The target is a bacterial YgiT-type zinc finger domain-containing protein, or possibly one domain of it. The site considered here spans strands, a helix and neighboring loops, and the binder is an antibody Fv.

Target sequence: MKCSACQNNMVMKKGTIDLRISEKLCFVRNVSYEECHVCGERVLSPKVSQNIFERIKTRQFIEETVKIPVLDCA

Starting Fv: VH: QVQLVQSGAEVKKPGASVKVSCKASGYTFTSSYHTWVRQAPGQGLEWMGWILARNGNTNYAQRLQGRVTMTTDTSTSTAYMELRSLRSDDTAVYYCARMVRFAEFFDSYYFDPWGQGTLVTVSS VL: DIQMTQSPSSLSASVGDRVTITCRASQSVYFYFNWYQQKPGKAPKLLISAADTLESGVPSRFSGSGSGTDFTLTISSLQPDDFATYYCQQGTPDNSTFGQGTKLEIK

Folding the sequences together gives this model.
């Protein structure tokens, strides 16, 4: 498909993505998405995005604890 | 506060052109999409297209292709819409709005905020 | 083009009533769907994005539901401030379209 931002063709990728919806962070593994090689815009197909959106809303996920480095610039 | 302020009402004759301005404040203008929507008197909303400020890329509604030009001036955080070869059925209130992606990876957009609207009257 | 058809075109209801407005898309728009409120002489105002996500500052009496082709806006207890015209929108970036509007009159 074409990138909405720059109209270049997008490239199919598969991997782990981090979704931030309403300030909540969710990692999605083994997901196919498209990425614009020019501007870096990333998009899930409508069907994949609907499936993920519904699974998040119905809490069809597991919770994992991870250690994340935190830098405070105060 | 995020807001959009549009230029004032205009009266035009058929065949003329109009250019409406939309000044943005309270957000990063260059990274944002802007869209234009018009509303003829007593009618519903008609999408006209969008522009991405950082690169000037546009996407116009097919029935306006060839008559509409959208531009931006990043130094003043202002979006513009020009409609050429005006006809009486172009009489409408013209709105600008910020076009916002619901979330990264989701190709779903909504319009928020909207400008106050600009009445363009085309009469002979 | 995806056509968005709202029902009803207009309705009258009393303060305190539960009001339901529907919108049907001519083909699936998944959850790429928004609701707007417009009062006379004013710009539209976003109420709901992604079919059911309430915009900040919108009263909790408003709710949205649906996916695919059939969507519903509900006002659980109508208030005088809710007198307006309501528009649905499919929110794809390529050719967004609006429903024809539903005028809500309070009496």
């Amino acid at each position: 498909m074409k990138c909405s931002a720059c109209q270049n063709n997008m490239v199919m990728k598969k991997g782990t993505i981090d979704l931030r919806i309403s300030e909540k962070l969710c990692f999605v593994r083994n997901v196919s998405y498209e990425e614009c090689h020019v501007c870096g815009e990333r998009v899930l197909s409508p069907k994949v995005s609907q499936n993920i959106f519904e699974r998040i809303k119905t809490r069809q996920f597991i919770e994992e604890t991870v250690k994340i480095p935190v830098l405070d610039c105060a | 506060q995020v807001q959009l302020v549009q230029s004032g009402a205009e009266v035009k004759k058929p065949g003329a052109s109009v250019k409406v301005s939309c000044k943005a404040s309270g957000y990063t203008f260059t990274s944002s999409y802007h869209t234009w929507v018009r509303q003829a008197p007593g009618q519903g909303l008609e999408w006209m297209g969008w522009i991405l400020a950082r690169n000037g890329n546009t996407n116009y509604a097919q029935r306006l292709q060839g008559r509409v030009t959208m531009t931006t001036d990043t130094s003043t955080s202002t979006a513009y819409m020009e409609l050429r070869s005006l006809r009486s059925d172009d009489t409408a209130v013209y709105y600008c709005a910020r076009m916002v992606r619901f979330a990264e990876f989701f190709d779903s957009y909504y319009f928020d905020p909207w400008g106050q609207g600009t009445l363009v009257t085309v009469s002979s | 083009d995806i056509q968005m058809t709202q029902s009803p075109s207009s309705l009258s209801a009393s303060v305190g009533d539960r009001v339901t407005i529907t919108c049907r898309a001519s083909q699936s728009v998944y959850f790429y769907f928004n609701w707007y409120q417009q009062k006379p002489g004013k710009a539209p105002k976003l109420l709901i994005s992604a079919a059911d996500t309430l915009e900040s500052g919108v009263p909790s009496r408003f709710s949205g539901s649906g996916s695919g082709t059939d969507f519903t806006l509900t006002i659980s207890s109508l208030q005088p401030d809710d007198f307006a015209t309501y528009y649905c929108q499919q929110g794809t970036p390529d050719n967004s379209t609006f429903g024809q509007g539903t005028k809500l009159e309070i009496k």

Antibody residues carry HC (heavy chain) or LC (light chain) and are numbered sequentially along each chain; unprefixed residues belong to the target. Initially, CDR-H3 lies against strand residues including Leu19, Ile21 and Arg42, CDR-H1 and CDR-H2 reach the Ala5 loop, and the light chain faces the helix from Pro46 to Lys57. All structures are computed, and every binding outcome is a prediction from the modeled interface rather than a measurement. Each step mutates the parent sequence, meaning the best design up to that point.

Step 1 places phenylalanine instead of LC Tyr32, which rests on Pro46 and hydrogen bonds to Ser49, and asparagine instead of LC Asp94, which has no persistent target contact. Versus the parent sequence, the variant is predicted to bind much better, and both mutations are kept. LC Phe32 lies against Pro46 and Ser49, LC Asn94 remains uninvolved, and HC Phe105 loses its backbone hydrogen bond to Arg42. A nonpolar ring may suit this helix surface, although removing the LC Asp94 charge could also contribute.

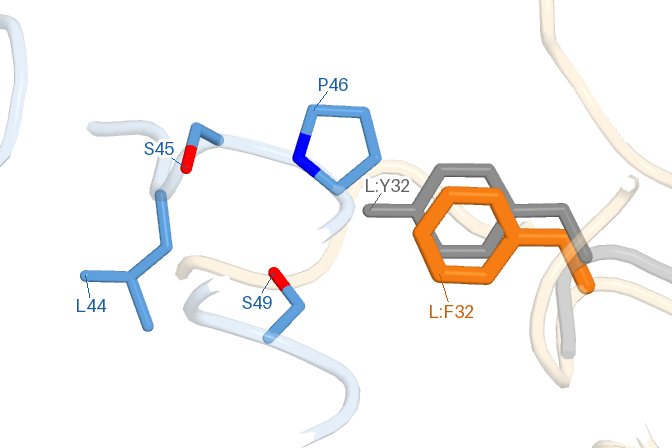
Phenylalanine in place of LC Tyr32 near Pro46 and Ser49, with the old side chain gray, the new one orange and target residues blue. Throughout, dashed lines are the polar contacts of just the one model drawn; the text counts only contacts that most of the models share.

Step 2 introduces tryptophan in place of HC Tyr33, which grazes Ser4 and Ala5, and tyrosine in place of HC Phe106, which contacts Leu19, Ile21, Leu44, Ser49 and Phe53. Predicted engagement of the target falls sharply, and the parent sequence stands. No reliable bound arrangement emerges. The largely hydrophobic surroundings of HC 106 may tolerate a hydroxyl poorly, or the tryptophan may be too bulky.

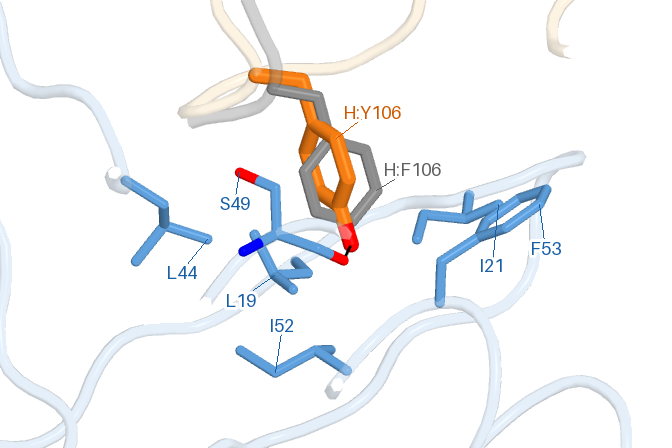
Tyrosine in place of HC Phe106, with Leu19, Ile21, Leu44 and Phe53.

Step 3 has aspartate in place of HC Glu104, threonine in place of LC Asp52 and phenylalanine in place of LC Thr53. The acids form salt bridges with Arg42 and Lys57, respectively, while LC Thr53 only brushes Ser22 and Phe53. Computed binding is tighter than that of the parent sequence, and all three mutations carry forward. HC Asp104 keeps its salt bridge, LC Thr52 gives up the one to Lys57, and LC Phe53 settles against Ile21, Ser22 and the target's Phe53. Added hydrophobic coverage plausibly outweighs the lost ion pair.

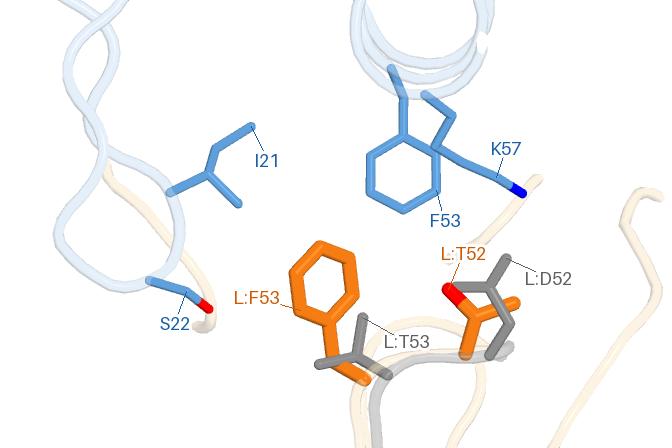
Phenylalanine in place of LC Thr53 and threonine in place of LC Asp52, with Ile21, Ser22, Phe53 and Lys57.

Step 4 puts lysine in place of HC Arg54, aspartate in place of LC Phe31 and threonine in place of LC Ala50. HC Arg54 skims Ala5 and Cys39; LC Phe31 covers Ser49, Gln50 and Phe53, with a backbone hydrogen bond to Gln50; LC Ala50 touches Phe53. Against the parent sequence, predicted binding is much worse, and the mutations are dropped. The complex is poorly defined, perhaps because charged and polar groups now face the Phe53 ring.

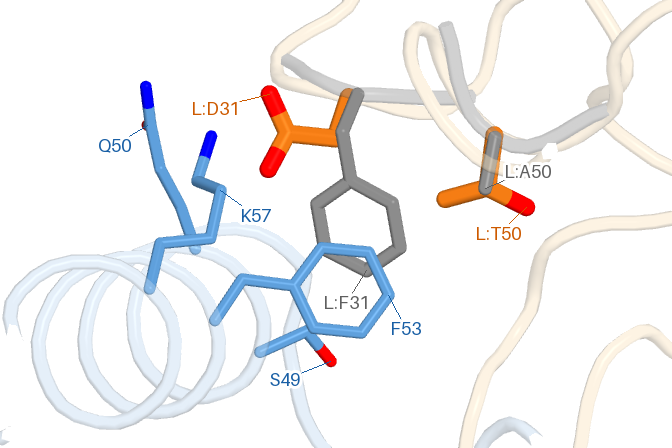
Aspartate in place of LC Phe31 and threonine in place of LC Ala50, beside Ser49, Gln50 and Phe53.

Step 5 combines leucine in place of HC Phe105 with tyrosine in place of HC Phe106. HC Phe105 contacts Ile17, Leu19, Tyr33, Arg42 and Leu44 and pairs its backbone with Leu44; HC Phe106 meets Leu19, Ile21, Leu44 and Ser49. Modeled engagement wanes greatly, leaving the parent sequence unchanged. The Fv cannot be placed with confidence. Tyrosine at HC 106 is shared with step 2, though losing the neighboring ring may also matter.

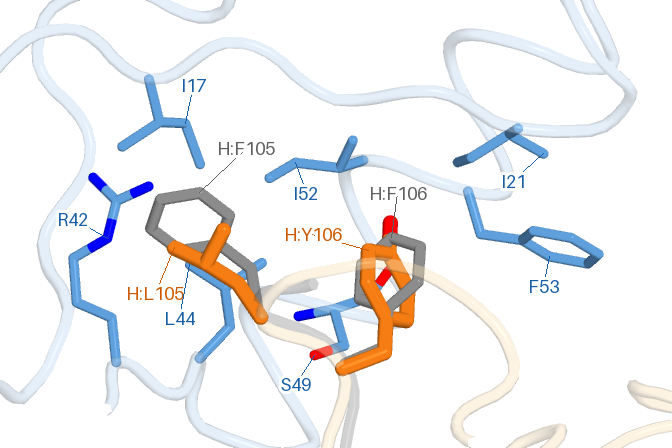
Leucine in place of HC Phe105 and tyrosine in place of HC Phe106, with Ile17, Ile21, Arg42 and Leu44.

Step 6 tries tyrosine in place of HC Phe105 and leucine in place of HC Phe106, both on the hydrophobic strand surface, plus tyrosine in place of LC Phe31, which covers the helix at Gln50. The variant is expected to bind far less tightly than the parent sequence and is set aside. Its binding mode is uncertain, and with three contacting rings altered together, the cause cannot be assigned.

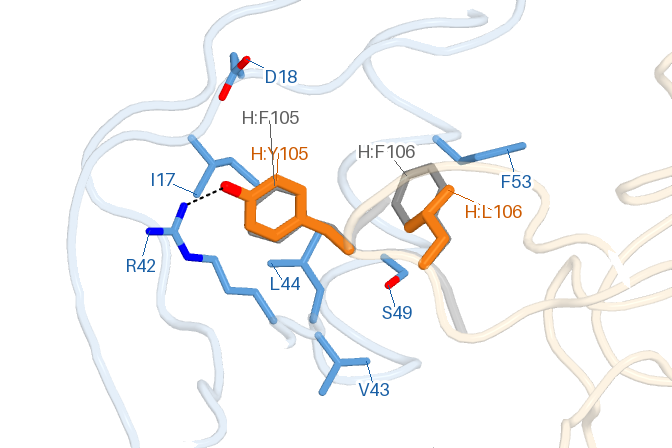
Tyrosine in place of HC Phe105 and leucine in place of HC Phe106, near Ile17, Arg42, Leu44 and Phe53.

Step 7 installs serine in place of HC Asp104, the partner of Arg42, with methionine in place of HC Phe105 and isoleucine in place of HC Phe106, which both contact Leu19 and Leu44. Versus the parent sequence, computed binding is much weaker, so none is retained. HC Ser104 forfeits the salt bridge and only grazes Leu19, HC Met105 loses Leu19, and HC Ile106 keeps only Ile21. The aliphatic side chains appear to cover this surface less fully than the rings.

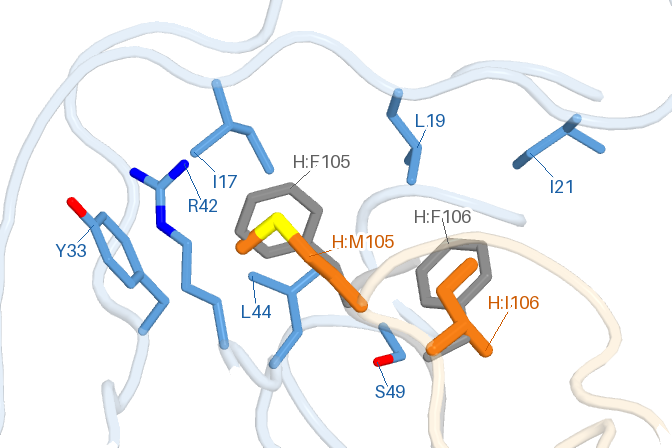
Methionine in place of HC Phe105 and isoleucine in place of HC Phe106, with Ile17, Leu19, Ile21 and Leu44.

Step 8 uses aspartate in place of HC Asn57, proline in place of HC Asp104 and glycine in place of LC Tyr30. The original residues respectively hydrogen bond to the Ala5 backbone, pair with Arg42, and lie across Pro46, Lys47 and Gln50. Predicted engagement drops steeply, and the parent sequence remains. No dependable complex is obtained. Proline cannot supply the charge, nor glycine the ring surface, so several losses may compound.

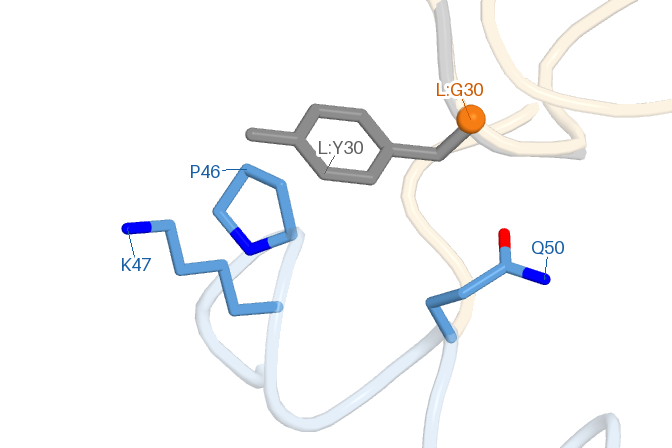
Glycine in place of LC Tyr30, overlaid on the parent's pose, with Pro46, Lys47 and Gln50.

Step 9 restores glutamate in place of HC Asp104, tyrosine in place of LC Phe32 and threonine in place of LC Phe53. The outgoing residues contact, in order, Arg42; Pro46 and Ser49; and Ile21, Ser22 and Phe53. The variant should, by prediction, bind much less tightly than the parent sequence, which is retained. The salt bridge persists and LC Tyr32 regains its Ser49 hydrogen bond, but LC Thr53 makes only glancing contacts. Gln50 now hydrogen bonds to LC Ser67 instead of the LC Phe31 backbone. The result supports these earlier mutations collectively, suggesting that nonpolar coverage matters here.

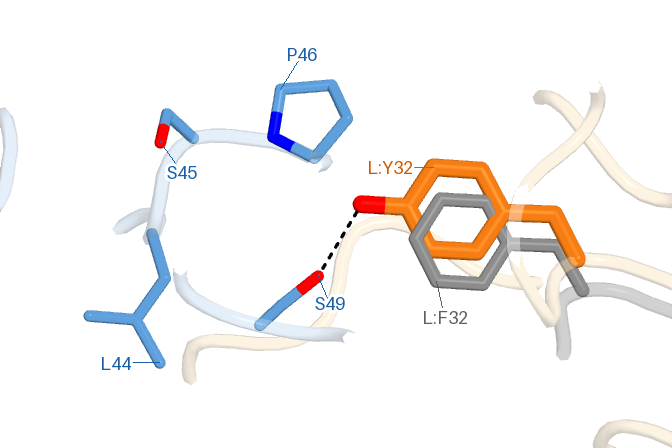
Tyrosine in place of LC Phe32, with Leu44, Ser45, Pro46 and Ser49.

Step 10 brings tyrosine in place of HC Arg54, marginal to Ala5 and Cys39; leucine in place of HC Phe102, which contacts Ile21 and Phe53; and tyrosine in place of LC Phe31, which spans Ser49, Gln50 and Phe53. Relative to the parent sequence, modeled binding is far worse, and the variant is discarded. Its placement is unresolved. Altering two rings that border the target's Phe53 may disturb their fit around it.

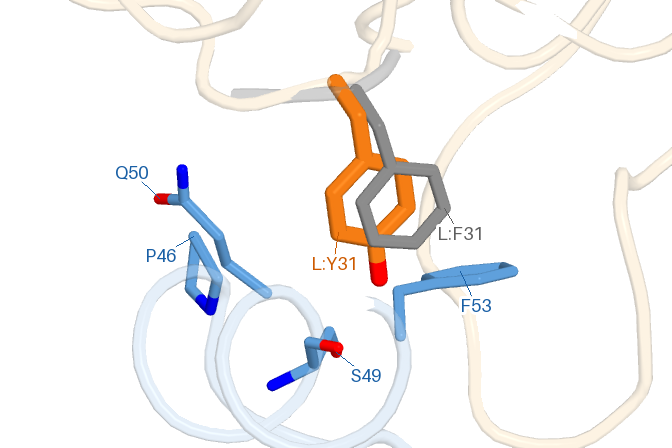
Tyrosine in place of LC Phe31, beside Pro46, Ser49, Gln50 and Phe53.

Step 11 sets tyrosine in place of HC Ala103, which scarcely reaches Arg20; leucine in place of LC Phe32, which rests on Pro46 and Ser49; and glycine in place of the noncontacting LC Asn94. Computed engagement weakens substantially, and the parent sequence is kept. The model offers no trustworthy arrangement, so crowding at HC 103 and reduced helix coverage are only possible explanations.

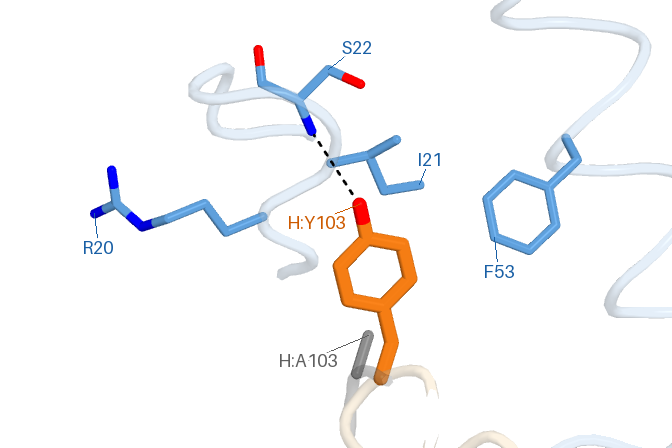
Tyrosine in place of HC Ala103, near Arg20, Ile21 and Ser22.

Step 12 introduces arginine in place of HC Tyr33, which grazes Ser4 and Ala5; tyrosine in place of HC Phe105, which lies among Ile17, Leu19, Tyr33, Arg42 and Leu44; and threonine in place of the noncontacting LC Asn95. The variant is expected to bind more tightly than the parent sequence and replaces it. HC Arg33 hydrogen bonds to Ser4, HC Tyr105 preserves the ring's contacts while adding a hydrogen bond to Arg42, and LC Thr95 stays uninvolved. Either new bond could help. The loss in step 6 therefore probably arose from the mutations accompanying HC Tyr105.

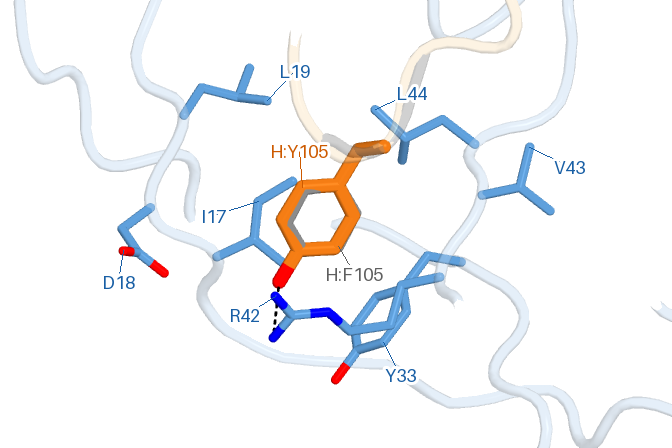
Tyrosine in place of HC Phe105, with Ile17, Leu19, Tyr33, Arg42 and Leu44.

Step 13 has tyrosine in place of HC Arg33, the partner of Ser4; methionine in place of HC Ala103, which brushes Arg20 and Ile21; and isoleucine in place of HC Phe111, which lacks lasting target contact. Versus the parent sequence, predicted binding is much worse, and all three are dropped. The Ser4 hydrogen bond disappears. HC Met103 reaches Leu19 and Ile21, but HC Phe102 loses Ile21, HC Asp104 its salt bridge, and HC Tyr105 the target's Tyr33. This suggests that CDR-H3 shifts, through added bulk or altered internal support.

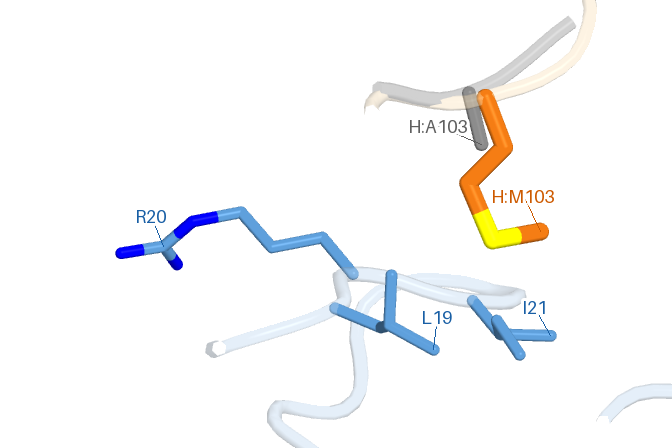
Methionine in place of HC Ala103, with Leu19, Arg20 and Ile21.

Step 14 places aspartate instead of HC Phe102, histidine instead of HC Tyr105 and tyrosine instead of LC Phe32. These rings respectively cover Ile21 and Phe53, the strand surface around Leu44, and Pro46 and Ser49. Modeled engagement declines sharply, so the parent sequence stands. No bound geometry is convincing. All three mutations raise polarity against largely nonpolar surfaces, where a carboxylate would be especially costly to bury.

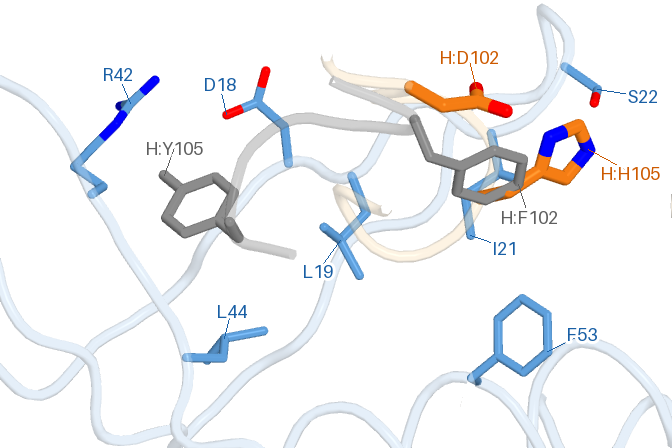
Histidine in place of HC Tyr105 and aspartate in place of HC Phe102, overlaid on the parent's pose, with Leu19, Ile21, Leu44 and Phe53.

Step 15 pairs isoleucine in place of HC Asn57, which hydrogen bonds to the Ala5 backbone, with aspartate in place of LC Thr52, which skims Phe53 and Lys57. The variant is predicted to bind about as well as the parent sequence and is not adopted. HC Ile57 trades the hydrogen bond for contact with Gln7, and LC Asp52 recovers the Lys57 salt bridge. The target's Phe53 contacts HC Phe106 instead of LC Phe53, and Gln50 switches from LC Phe31 to LC Ser67. Gains and losses may roughly cancel.

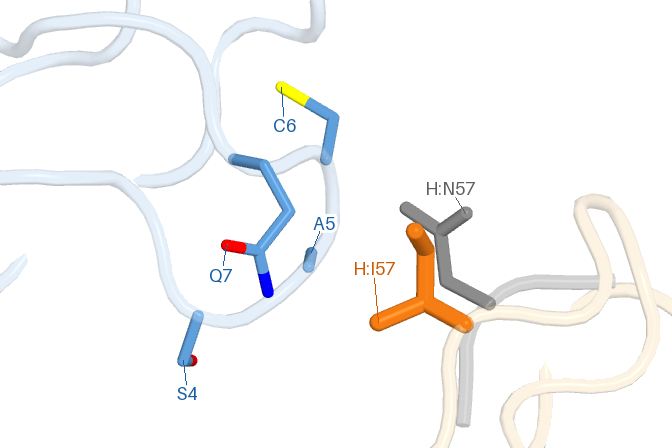
Isoleucine in place of HC Asn57, beside Ser4, Ala5, Cys6 and Gln7.

Step 16 puts lysine in place of HC Arg33 and leucine in place of HC Tyr105, whose side chains hydrogen bond to Ser4 and Arg42, respectively. Against the parent sequence, computed binding is far weaker, and neither mutation is kept. Both bonds vanish, although HC Leu105 retains the other contacts. HC Phe106 and LC Phe32 lose Ser49, while HC Asp107 moves away from the like-charged Glu41. Positive charge and hydrophobicity alone seem insufficient to replace this pair.

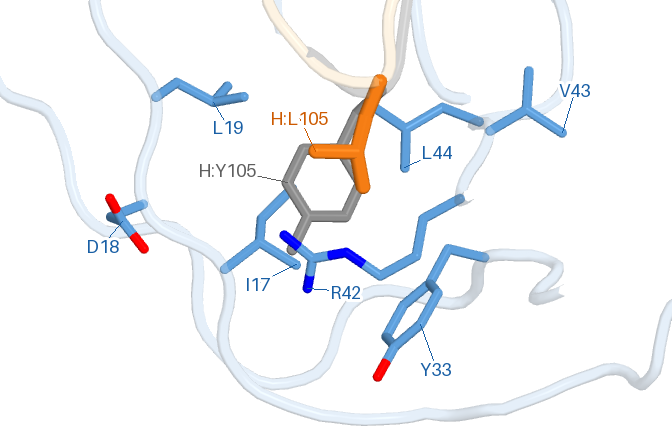
Leucine in place of HC Tyr105, with Ile17, Leu19, Tyr33, Arg42 and Leu44.

Step 17 tries tyrosine in place of HC Arg101, which hydrogen bonds to the Arg42 backbone; tryptophan in place of HC Phe106, which sits among Leu19, Ile21, Leu44 and Ser49; and histidine in place of LC Tyr30, which covers Pro46, Lys47 and Gln50. Predicted engagement wanes greatly, and the parent sequence is retained. The complex cannot be modeled reliably. Tryptophan may overfill its space, but either accompanying mutation could also remove useful contacts.

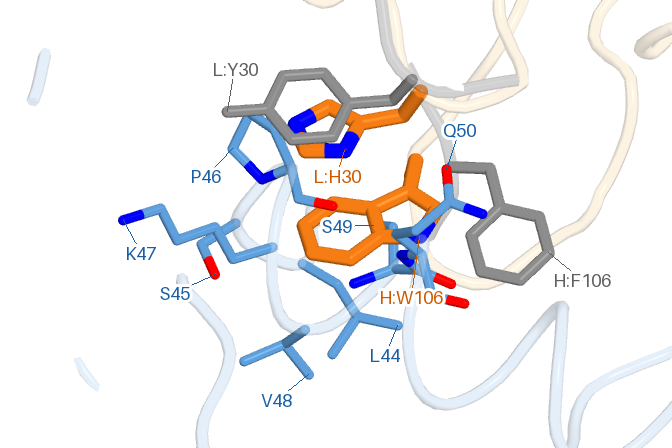
Tryptophan in place of HC Phe106 and histidine in place of LC Tyr30, overlaid on the parent's pose, with Leu44, Pro46, Ser49 and Gln50.

The best design overall comes from step 12. It carries HC Arg33, Asp104 and Tyr105 and LC Phe32, Thr52, Phe53, Asn94 and Thr95. Its interface is confidently modeled, and its predicted binding is far better than that of the starting Fv.

Final Fv: VH: QVQLVQSGAEVKKPGASVKVSCKASGYTFTSSRHTWVRQAPGQGLEWMGWILARNGNTNYAQRLQGRVTMTTDTSTSTAYMELRSLRSDDTAVYYCARMVRFADYFDSYYFDPWGQGTLVTVSS VL: DIQMTQSPSSLSASVGDRVTITCRASQSVYFFFNWYQQKPGKAPKLLISAATFLESGVPSRFSGSGSGTDFTLTISSLQPDDFATYYCQQGTPNTSTFGQGTKLEIK

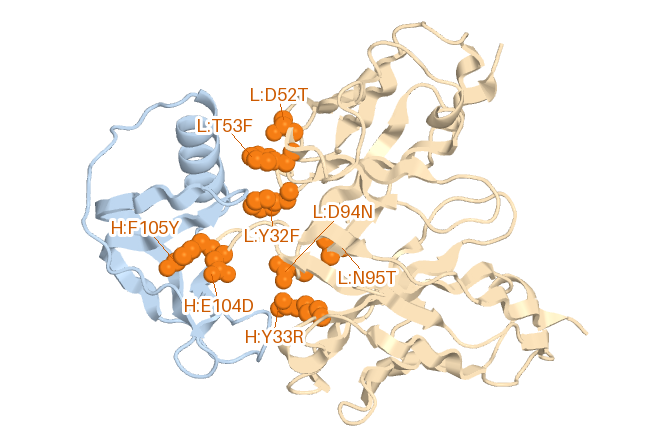
The final complex, with the target pale blue, the Fv pale orange and side chains that differ from the start as orange spheres.

The predictions favor aromatic coverage of the hydrophobic surface formed by Ile17, Leu19, Ile21, Leu44 and Phe53. CDR-H3 supplies this through phenylalanine at HC 102 and HC 106 and tyrosine or phenylalanine at HC 105, whose backbone pairs with Leu44. On the light chain, they favor tyrosine at LC 30 and phenylalanine at LC 31, LC 32 and LC 53, covering the helix and reaching Ile21. The preferred polar contacts are an acid at HC 104 and the HC Tyr105 hydroxyl for Arg42, HC Arg101 for its backbone, and HC Arg33 for Ser4. The Lys57 salt bridge appears dispensable.

The predictions disfavor charges facing Phe53, aliphatic replacements for the CDR-H3 rings, bulk at HC 103, and every substitution tried at HC Phe106 or LC Phe31. Because mutations always come in combination, these preferences are inferences rather than isolated effects.